The binder covered a surface of hydroxyacylglutathione hydrolase from saccharomyceta made mostly of loops, with a few helical residues. This surface presented aromatic rings, basic side chains and exposed backbone groups. All structures and binding outcomes described here were computed, and none was measured experimentally.

Target sequence: MSFVKAIRPLVRLRQPSITRTMHIQSIPMWTGKGNNYAYLVTDEPTKDSVIIDPANPPEVAPVLKSQIDSGKINLTAIVNTHHHWDHAGGNDEILKEFGKLAVIGGKDCKSVTKTPKHGETFKIGERISVKALHTPCHTQDSICYFLEDGDQRVVFTGDTLFIAGCGRFFEGNAKEMHKALNEVLAALPDDTKVYPGHEYTKSNVKFCLAVSQSEPIKKLEAFAAQNQQTQGKFTIGDEKLHNVFMRVNDPVIQKATGKTDPVDVMAALREMKNAM

Starting minibinder, 93 residues: SEERKYHEDFKELAVKDMKRMGIDGADEFAKELSEEFEKVMKEYEKEVKKRGDKNMQLFKEMYMLAAYDVKEKYAPEIDNEHFNDLAYEVMNR

The predicted pose of the binder on its target:
Amino acid sequence: MSFVKAIRPLVRLRQPSITRTMHIQSIPMWTGKGNNYAYLVTDEPTKDSVIIDPANPPEVAPVLKSQIDSGKINLTAIVNTHHHWDHAGGNDEILKEFGKLAVIGGKDCKSVTKTPKHGETFKIGERISVKALHTPCHTQDSICYFLEDGDQRVVFTGDTLFIAGCGRFFEGNAKEMHKALNEVLAALPDDTKVYPGHEYTKSNVKFCLAVSQSEPIKKLEAFAAQNQQTQGKFTIGDEKLHNVFMRVNDPVIQKATGKTDPVDVMAALREMKNAM
Amino acid sequence: SEERKYHEDFKELAVKDMKRMGIDGADEFAKELSEEFEKVMKEYEKEVKKRGDKNMQLFKEMYMLAAYDVKEKYAPEIDNEHFNDLAYEVMNR
Repeated sequence: MSFVKAIRPLVRLRQPSITRTMHIQSIPMWTGKGNNYAYLVTDEPTKDSVIIDPANPPEVAPVLKSQIDSGKINLTAIVNTHHHWDHAGGNDEILKEFGKLAVIGGKDCKSVTKTPKHGETFKIGERISVKALHTPCHTQDSICYFLEDGDQRVVFTGDTLFIAGCGRFFEGNAKEMHKALNEVLAALPDDTKVYPGHEYTKSNVKFCLAVSQSEPIKKLEAFAAQNQQTQGKFTIGDEKLHNVFMRVNDPVIQKATGKTDPVDVMAALREMKNAM
Repeated sequence: SEERKYHEDFKELAVKDMKRMGIDGADEFAKELSEEFEKVMKEYEKEVKKRGDKNMQLFKEMYMLAAYDVKEKYAPEIDNEHFNDLAYEVMNR
């Protein structure tokens, strides 16, 4: 009787109920054209927030102002995935409107104040851990940000990883993108949700279907036909199933490219998509 | 000027892609894009005067918004991801 009560798992599971909600507000920019995303990330208990890639202040600043004025956020930093104007190009105007903020990003990001090293960690508020992942290729200063709050895991990938795609190798090569996707990002927990820099899933899925007619790619096509926004809906695990750039060891992808070396497959896929 | 060089380089790349893809109307695209560039420059120069200095990011935004409209008219076959990437190819030339 007392022994059964002393070891009851339910009694030991009476943990305090605490808020563990990391809140992410996606802010579309240039919809129908560049299809960019800024992301407002908030540690709700402290209200401490960062704004990721606020490239178009006319579309981002009203959201920030509304949240600040209503007391919902305390904006502490700009975070940039890379230096391109449609990601970091709004930094100075945001700083002018909202005052002194840290600017966290790669070395070439406009008005950057801190460049984290690969694997360096920091916090947003009290609960959100951030790990910076240096992923050079699309640009040499490209950083992906891996965030955790309890059982919530997300990654902001800028133009390194898209849903079902990857960025062009403007400042890098296939070896670098292979490392970025298939070594660095693929090592993240499979349940990590992907938040890309652009809404490109429809275009990317069209290419993926041209390379492979697999069921995961067909499911993604159907989802993208019915949903205008795909950010945060798919995980690293999902990308390993439908993203041909993360399937470089799959015999179907190897046959479609005529290559077997993973880096050569990556290069061939990029060339095939560029030619499309 | 830096703005005119950007326009001329972007126009060259876009016309090259239209021809590669077999899309008719490259001469009309180039003509209308140049007309839009001149309109953008007039508005951009007003903004430069009002702000007191040049802003290449503002120019690129204004120009690309106009360029998308021309692309939709003459080359809707070029999707927006590819069209955006041409803008960054200019930066790396």

The binder made contact mainly through helices 3 and 4. Each step applied one or more substitutions to the template, meaning the best design up to that point.

## Step 1: Tyr88→Asn

Binder Tyr88, in helix 4, lay against target His84, Trp85, Asp86 and Phe170, and hydrogen-bonded to Trp85 and Asp86. The Tyr88→Asn variant's predicted affinity rose above that of the start, and it became the template. Asn88 kept only the His84 and Phe170 contacts, while binder Met91 gained contact with target His84. A smaller side chain may have let the helix settle more comfortably.

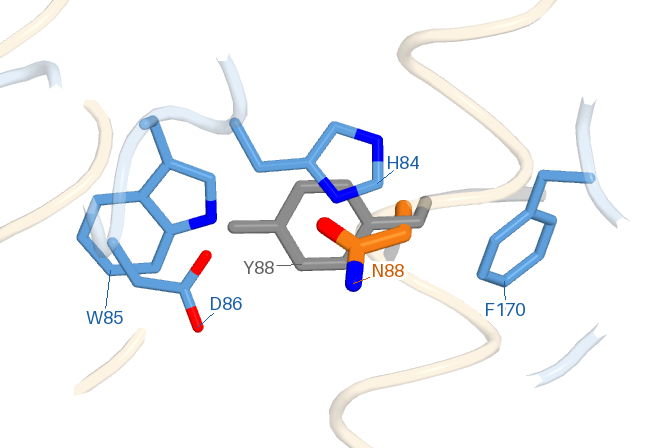
Tyr88→Asn, with the old side chain gray, the new one orange, and target His84, Trp85, Asp86 and Phe170 blue. Throughout, dashed lines are the polar contacts of just the one model drawn; a bond that most other predictions lack is treated as absent in the text.

## Step 2: Lys46→Glu and Tyr68→His

Binder Lys46, in helix 2, had no lasting target contact, and Tyr68, in helix 3, rested against target Lys33. Following Lys46→Glu and Tyr68→His, the target was predicted to be bound less well, and the pair was dropped. His68 still touched Lys33, while binder Asn84 exchanged a hydrogen bond to target Asp86 for one to the Lys33 backbone. The decline could not be assigned to either substitution alone.

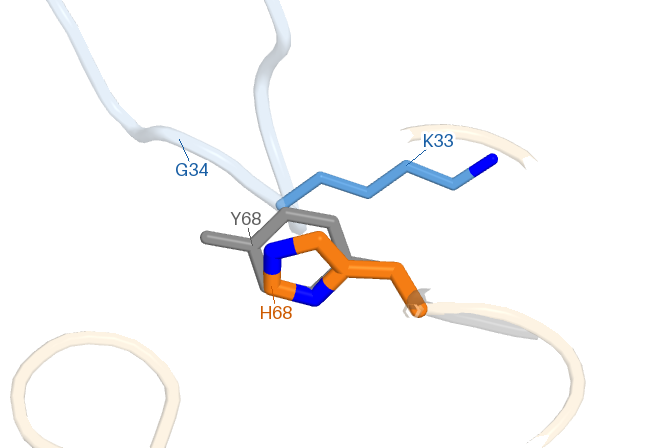
Tyr68→His beside target Lys33 and Gly34.

## Step 3: Glu61→Thr

Binder Glu61, in helix 3, contacted target Trp30 and Trp85. With Glu61→Thr, the binder ranked above the template in predicted binding and replaced it. Thr61 touched only Trp30. Binder Gln57 gained a hydrogen bond to the target Ala55 backbone, and binder Arg51 approached the like-charged target Lys96. A short, neutral side chain probably suited these tryptophans better than a carboxylate.

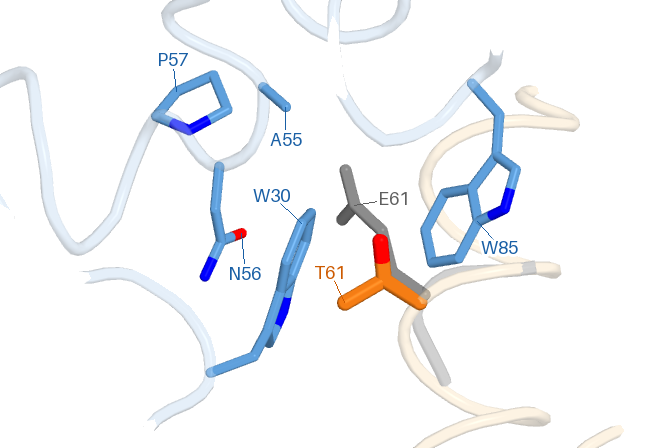
Glu61→Thr with target Trp30, Ala55, Asn56, Pro57 and Trp85.

## Step 4: Asp53→Glu

Asp53, in a binder loop, made no persistent target contact. The Asp53→Glu variant's computed affinity stayed about level with the template's, and it was not kept. Glu53 was equally uninvolved. Binder Arg51 was no longer near target Lys96, and the lack of benefit suggested that their repulsion mattered little.

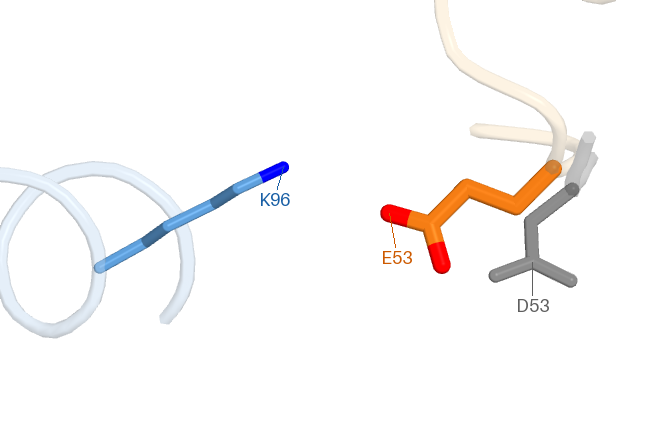
Asp53→Glu with target Lys96.

## Step 5: Gln57→Leu

Binder Gln57, in helix 3, hydrogen-bonded to the backbone of target Ala55 and Trp85 and lay against Trp85 and Gly89. Following Gln57→Leu, modelled binding was weaker, so the template stood. Leucine preserved the packing, but its side chain cannot form hydrogen bonds, which probably explained the loss.

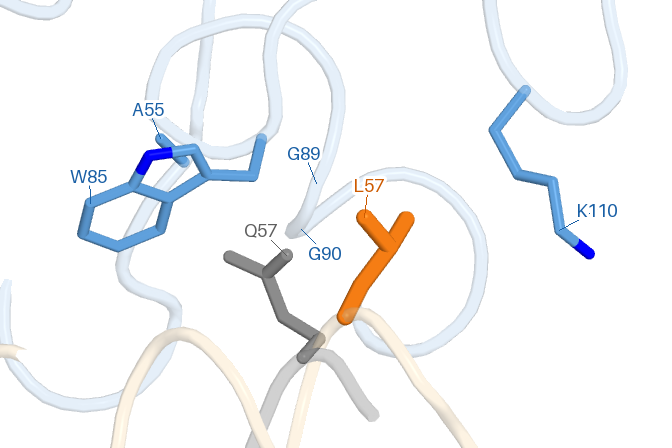
Gln57→Leu with target Ala55, Trp85, Gly89 and Gly90.

## Step 6: Asn92→Phe

Binder Asn92, in helix 4, only grazed target His84, Phe170 and Glu171. With Asn92→Phe, the binder ranked alongside the template in predicted binding and was set aside. The ring packed against Phe170 and Glu171, but this added contact apparently offered no net advantage.

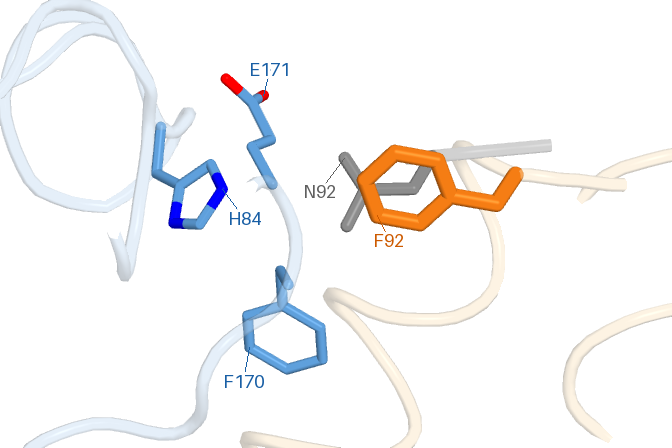
Asn92→Phe near target His84, Phe170 and Glu171.

## Step 7: Tyr68→His and Ala87→Phe

Binder Tyr68 touched target Lys33, whereas Ala87, in helix 4, had no stable partner on the target. The predicted affinity of the variant with Tyr68→His and Ala87→Phe exceeded the template's, and both were carried forward.

His68 stayed on Lys33, and Phe87 reached target Trp85. Binder Met64 gained contact with target Trp30 and Gly34 as binder Leu65 left Trp30, and binder Asn84 took over from Asn80 in bonding to the target Lys33 backbone. Aromatic packing on Trp85 was a plausible cause, since His68 had also appeared in a weaker variant, but Phe87 was never tested alone.

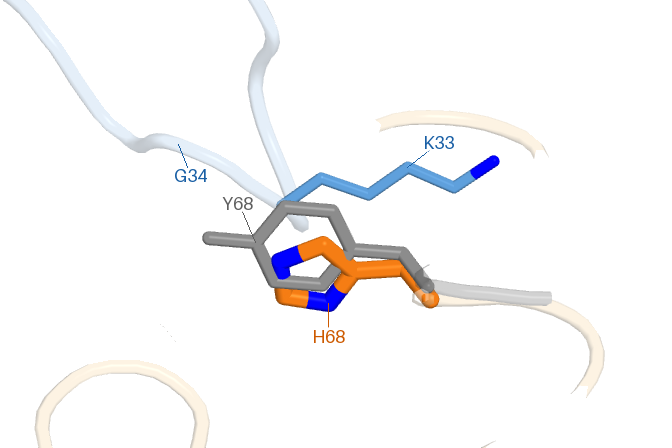
Tyr68→His with target Lys33 and Gly34.

## Step 8: Gln57→Ile and Asn88→His

Binder Gln57 still bonded to the target backbone, and Asn88 now hydrogen-bonded to target Trp85 and Asp86. Following Gln57→Ile and Asn88→His, the target was expected to be bound less well, and neither was retained.

Ile57 lacked the backbone bonds. His88 kept a bond to Asp86 and pressed against target His84, Trp85 and Phe170, while binder Phe87 lost Trp85 and binder Asn92 lost its bond to His84. Both the missing amide at 57 and the added bulk at 88 may have contributed.

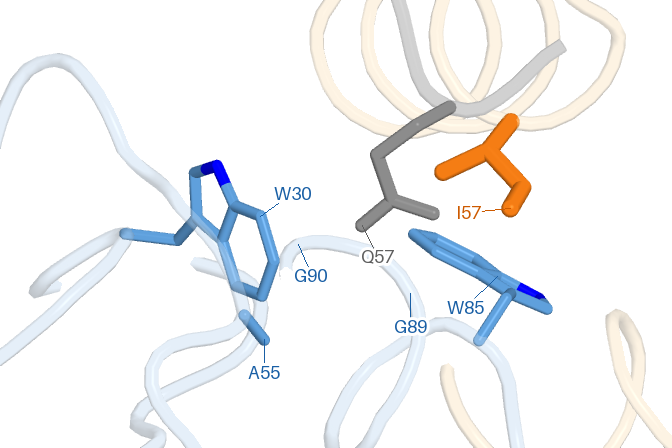
Gln57→Ile with target Trp30, Ala55, Trp85, Gly89 and Gly90.

## Step 9: Glu89→Ile

Binder Glu89, in helix 4, leaned on target Phe170. With Glu89→Ile, the binder ranked about equal in computed binding, leaving the template unchanged. Ile89 maintained that contact, although binder Asn88 lost its bond to target Asp86. Greater hydrophobicity here seemed to add little.

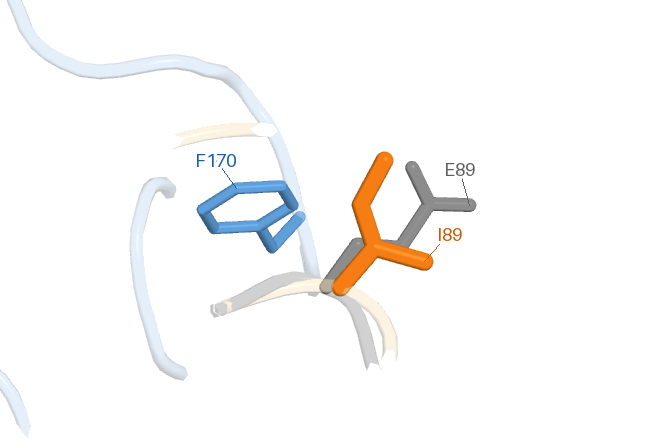
Glu89→Ile beside target Phe170.

## Step 10: Gln57→Asn and Glu89→Met

Binder Gln57 bonded to the backbone of target Ala55 and Trp85, and binder Glu89 touched target Phe170. Predicted affinity for the variant with Gln57→Asn and Glu89→Met stayed near the template's, and it was not adopted. Asn57 bonded to the backbone of target Ala55 and Gly89, and Met89 remained on Phe170. The shorter amide probably preserved a function that leucine and isoleucine could not.

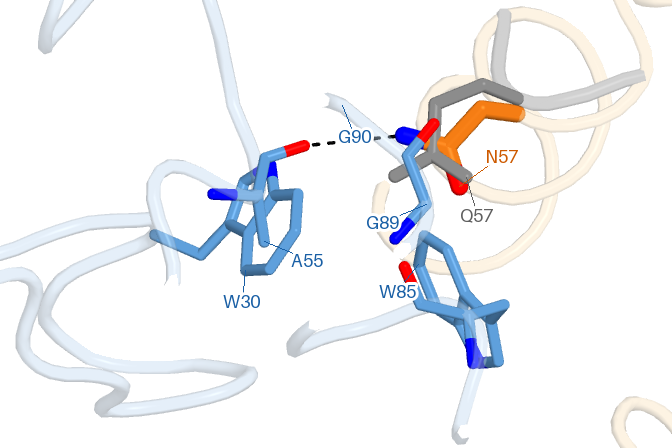
Gln57→Asn with target Trp30, Ala55, Trp85, Gly89 and Gly90.

## Step 11: Asn80→Asp

Binder Asn80, in helix 4, hydrogen-bonded to the target Gly32 backbone. Following Asn80→Asp, the target was predicted to be bound about as well, and the template remained. Asp80 merely brushed target Gly32, Lys33 and Asn35, suggesting that the bond was dispensable.

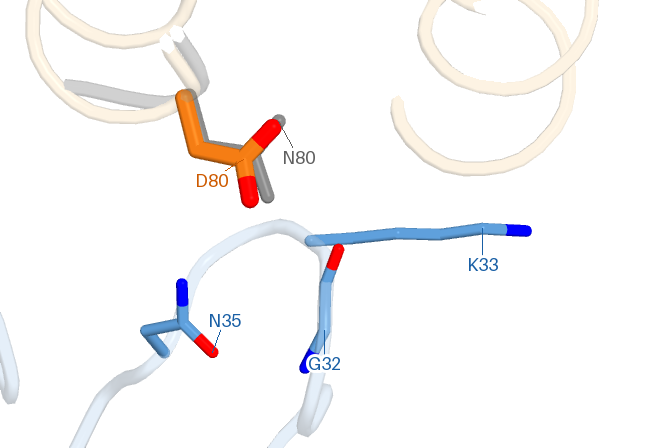
Asn80→Asp near target Gly32, Lys33 and Asn35.

## Step 12: Asp69→Thr

Binder Asp69, in helix 3, formed a salt bridge with target Lys33. With Asp69→Thr, the binder ranked alongside the template in modelled binding and was not kept. Thr69 had no lasting contact, and the binder Leu65 backbone lost its bond to Lys33. Competition from water may have made these interactions worth little.

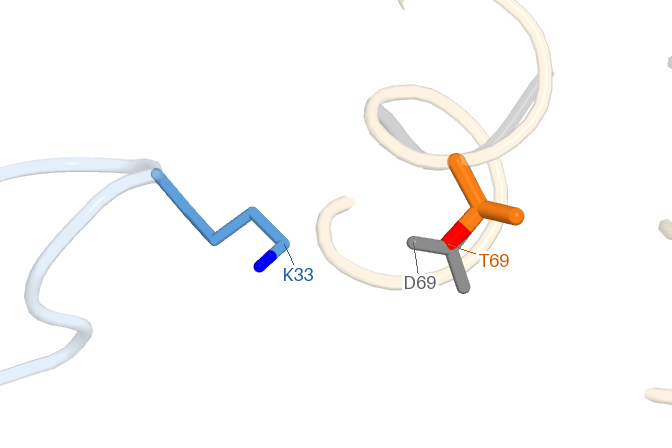
Asp69→Thr with target Lys33.

## Step 13: His68→Leu and Asp79→His

Binder His68 contacted target Lys33, and Asp79, in a binder loop, hydrogen-bonded to target Ser203. The variant carrying His68→Leu and Asp79→His roughly matched the template's predicted affinity and did not replace it. Leu68 stayed on Lys33, while His79 touched Ser203 and bonded to target Lys206. Elsewhere, binder Asn80 gained a hydrogen bond while Leu65 and Asn84 lost bonds, so the effects may have cancelled.

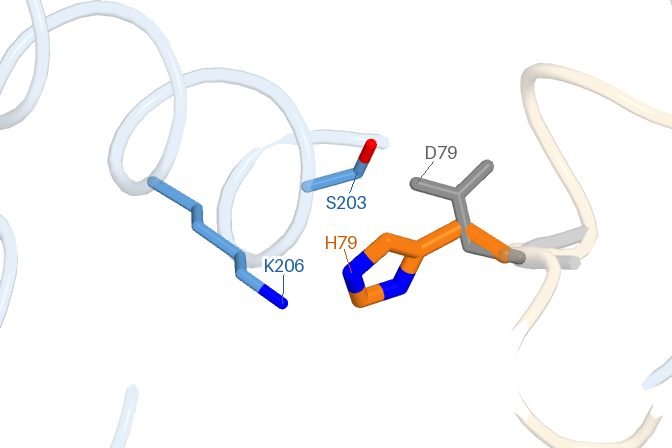
Asp79→His beside target Ser203 and Lys206.

## Step 14: Gln57→Leu and Glu81→Trp

Binder Gln57 bonded to the target backbone. Glu81, in helix 4, lay on target Tyr200, hydrogen-bonded to Ser203 and formed a salt bridge with Lys273. Following Gln57→Leu and Glu81→Trp, predicted binding was weaker, and the pair was discarded.

Leu57 added contact with target Pro57 but lost the backbone bonds, and Trp81 kept its neighbours without the salt bridge. Binder Arg20 and His82 lost bonds to target Ala275 and Arg168, respectively. Because Gln57→Leu was unfavorable alone, the effect of Trp81 remained uncertain.

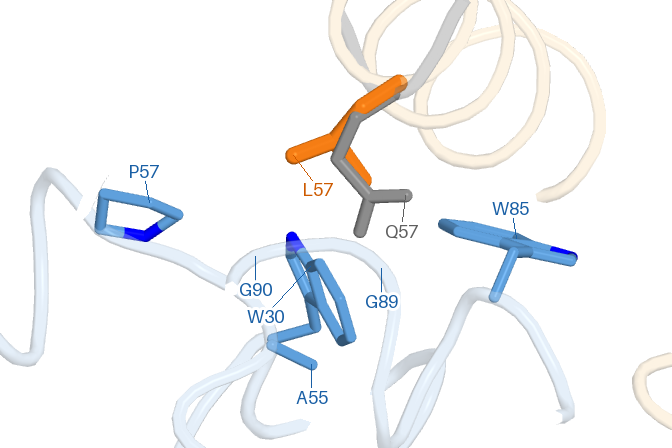
Gln57→Leu with target Trp30, Ala55, Pro57, Trp85, Gly89 and Gly90.

## Final design and interface preferences

The best design, from step 7, combined Glu61→Thr, Tyr68→His, Ala87→Phe and Tyr88→Asn, and ranked far above the start in predicted binding.

Final sequence: SEERKYHEDFKELAVKDMKRMGIDGADEFAKELSEEFEKVMKEYEKEVKKRGDKNMQLFKTMYMLAAHDVKEKYAPEIDNEHFNDLFNEVMNR

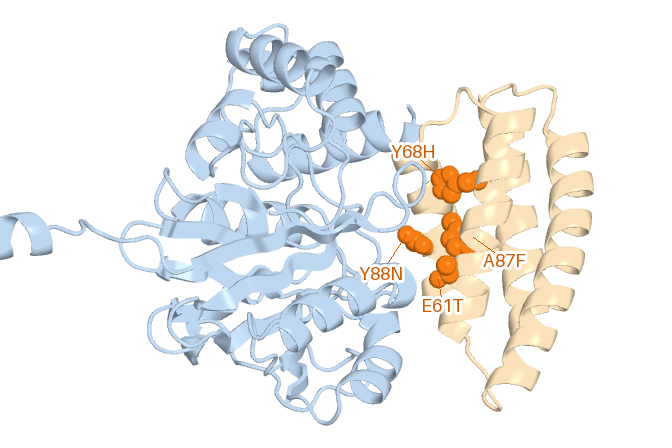
The final complex, with the target pale blue, the binder pale orange and side chains differing from the start as orange spheres.

The predictions favored a binder fitted around target Trp85 and Trp30. The preferred binder residues were an amide at 57 to bond with the target backbone, a small neutral side chain at 61 and a compact polar one at 88. An aromatic ring at 87 probably helped, although it was tested only with His68. Aliphatic residues at 57, glutamate at 61 and tyrosine at 88 were best avoided.

Binder Glu81 and Asp85 supplied salt bridges to target Lys273 and Arg168, but their value was not isolated. The substitutions tried at binder positions 53, 69, 79, 80, 89 and 92 left predicted binding about unchanged, even where they added contacts.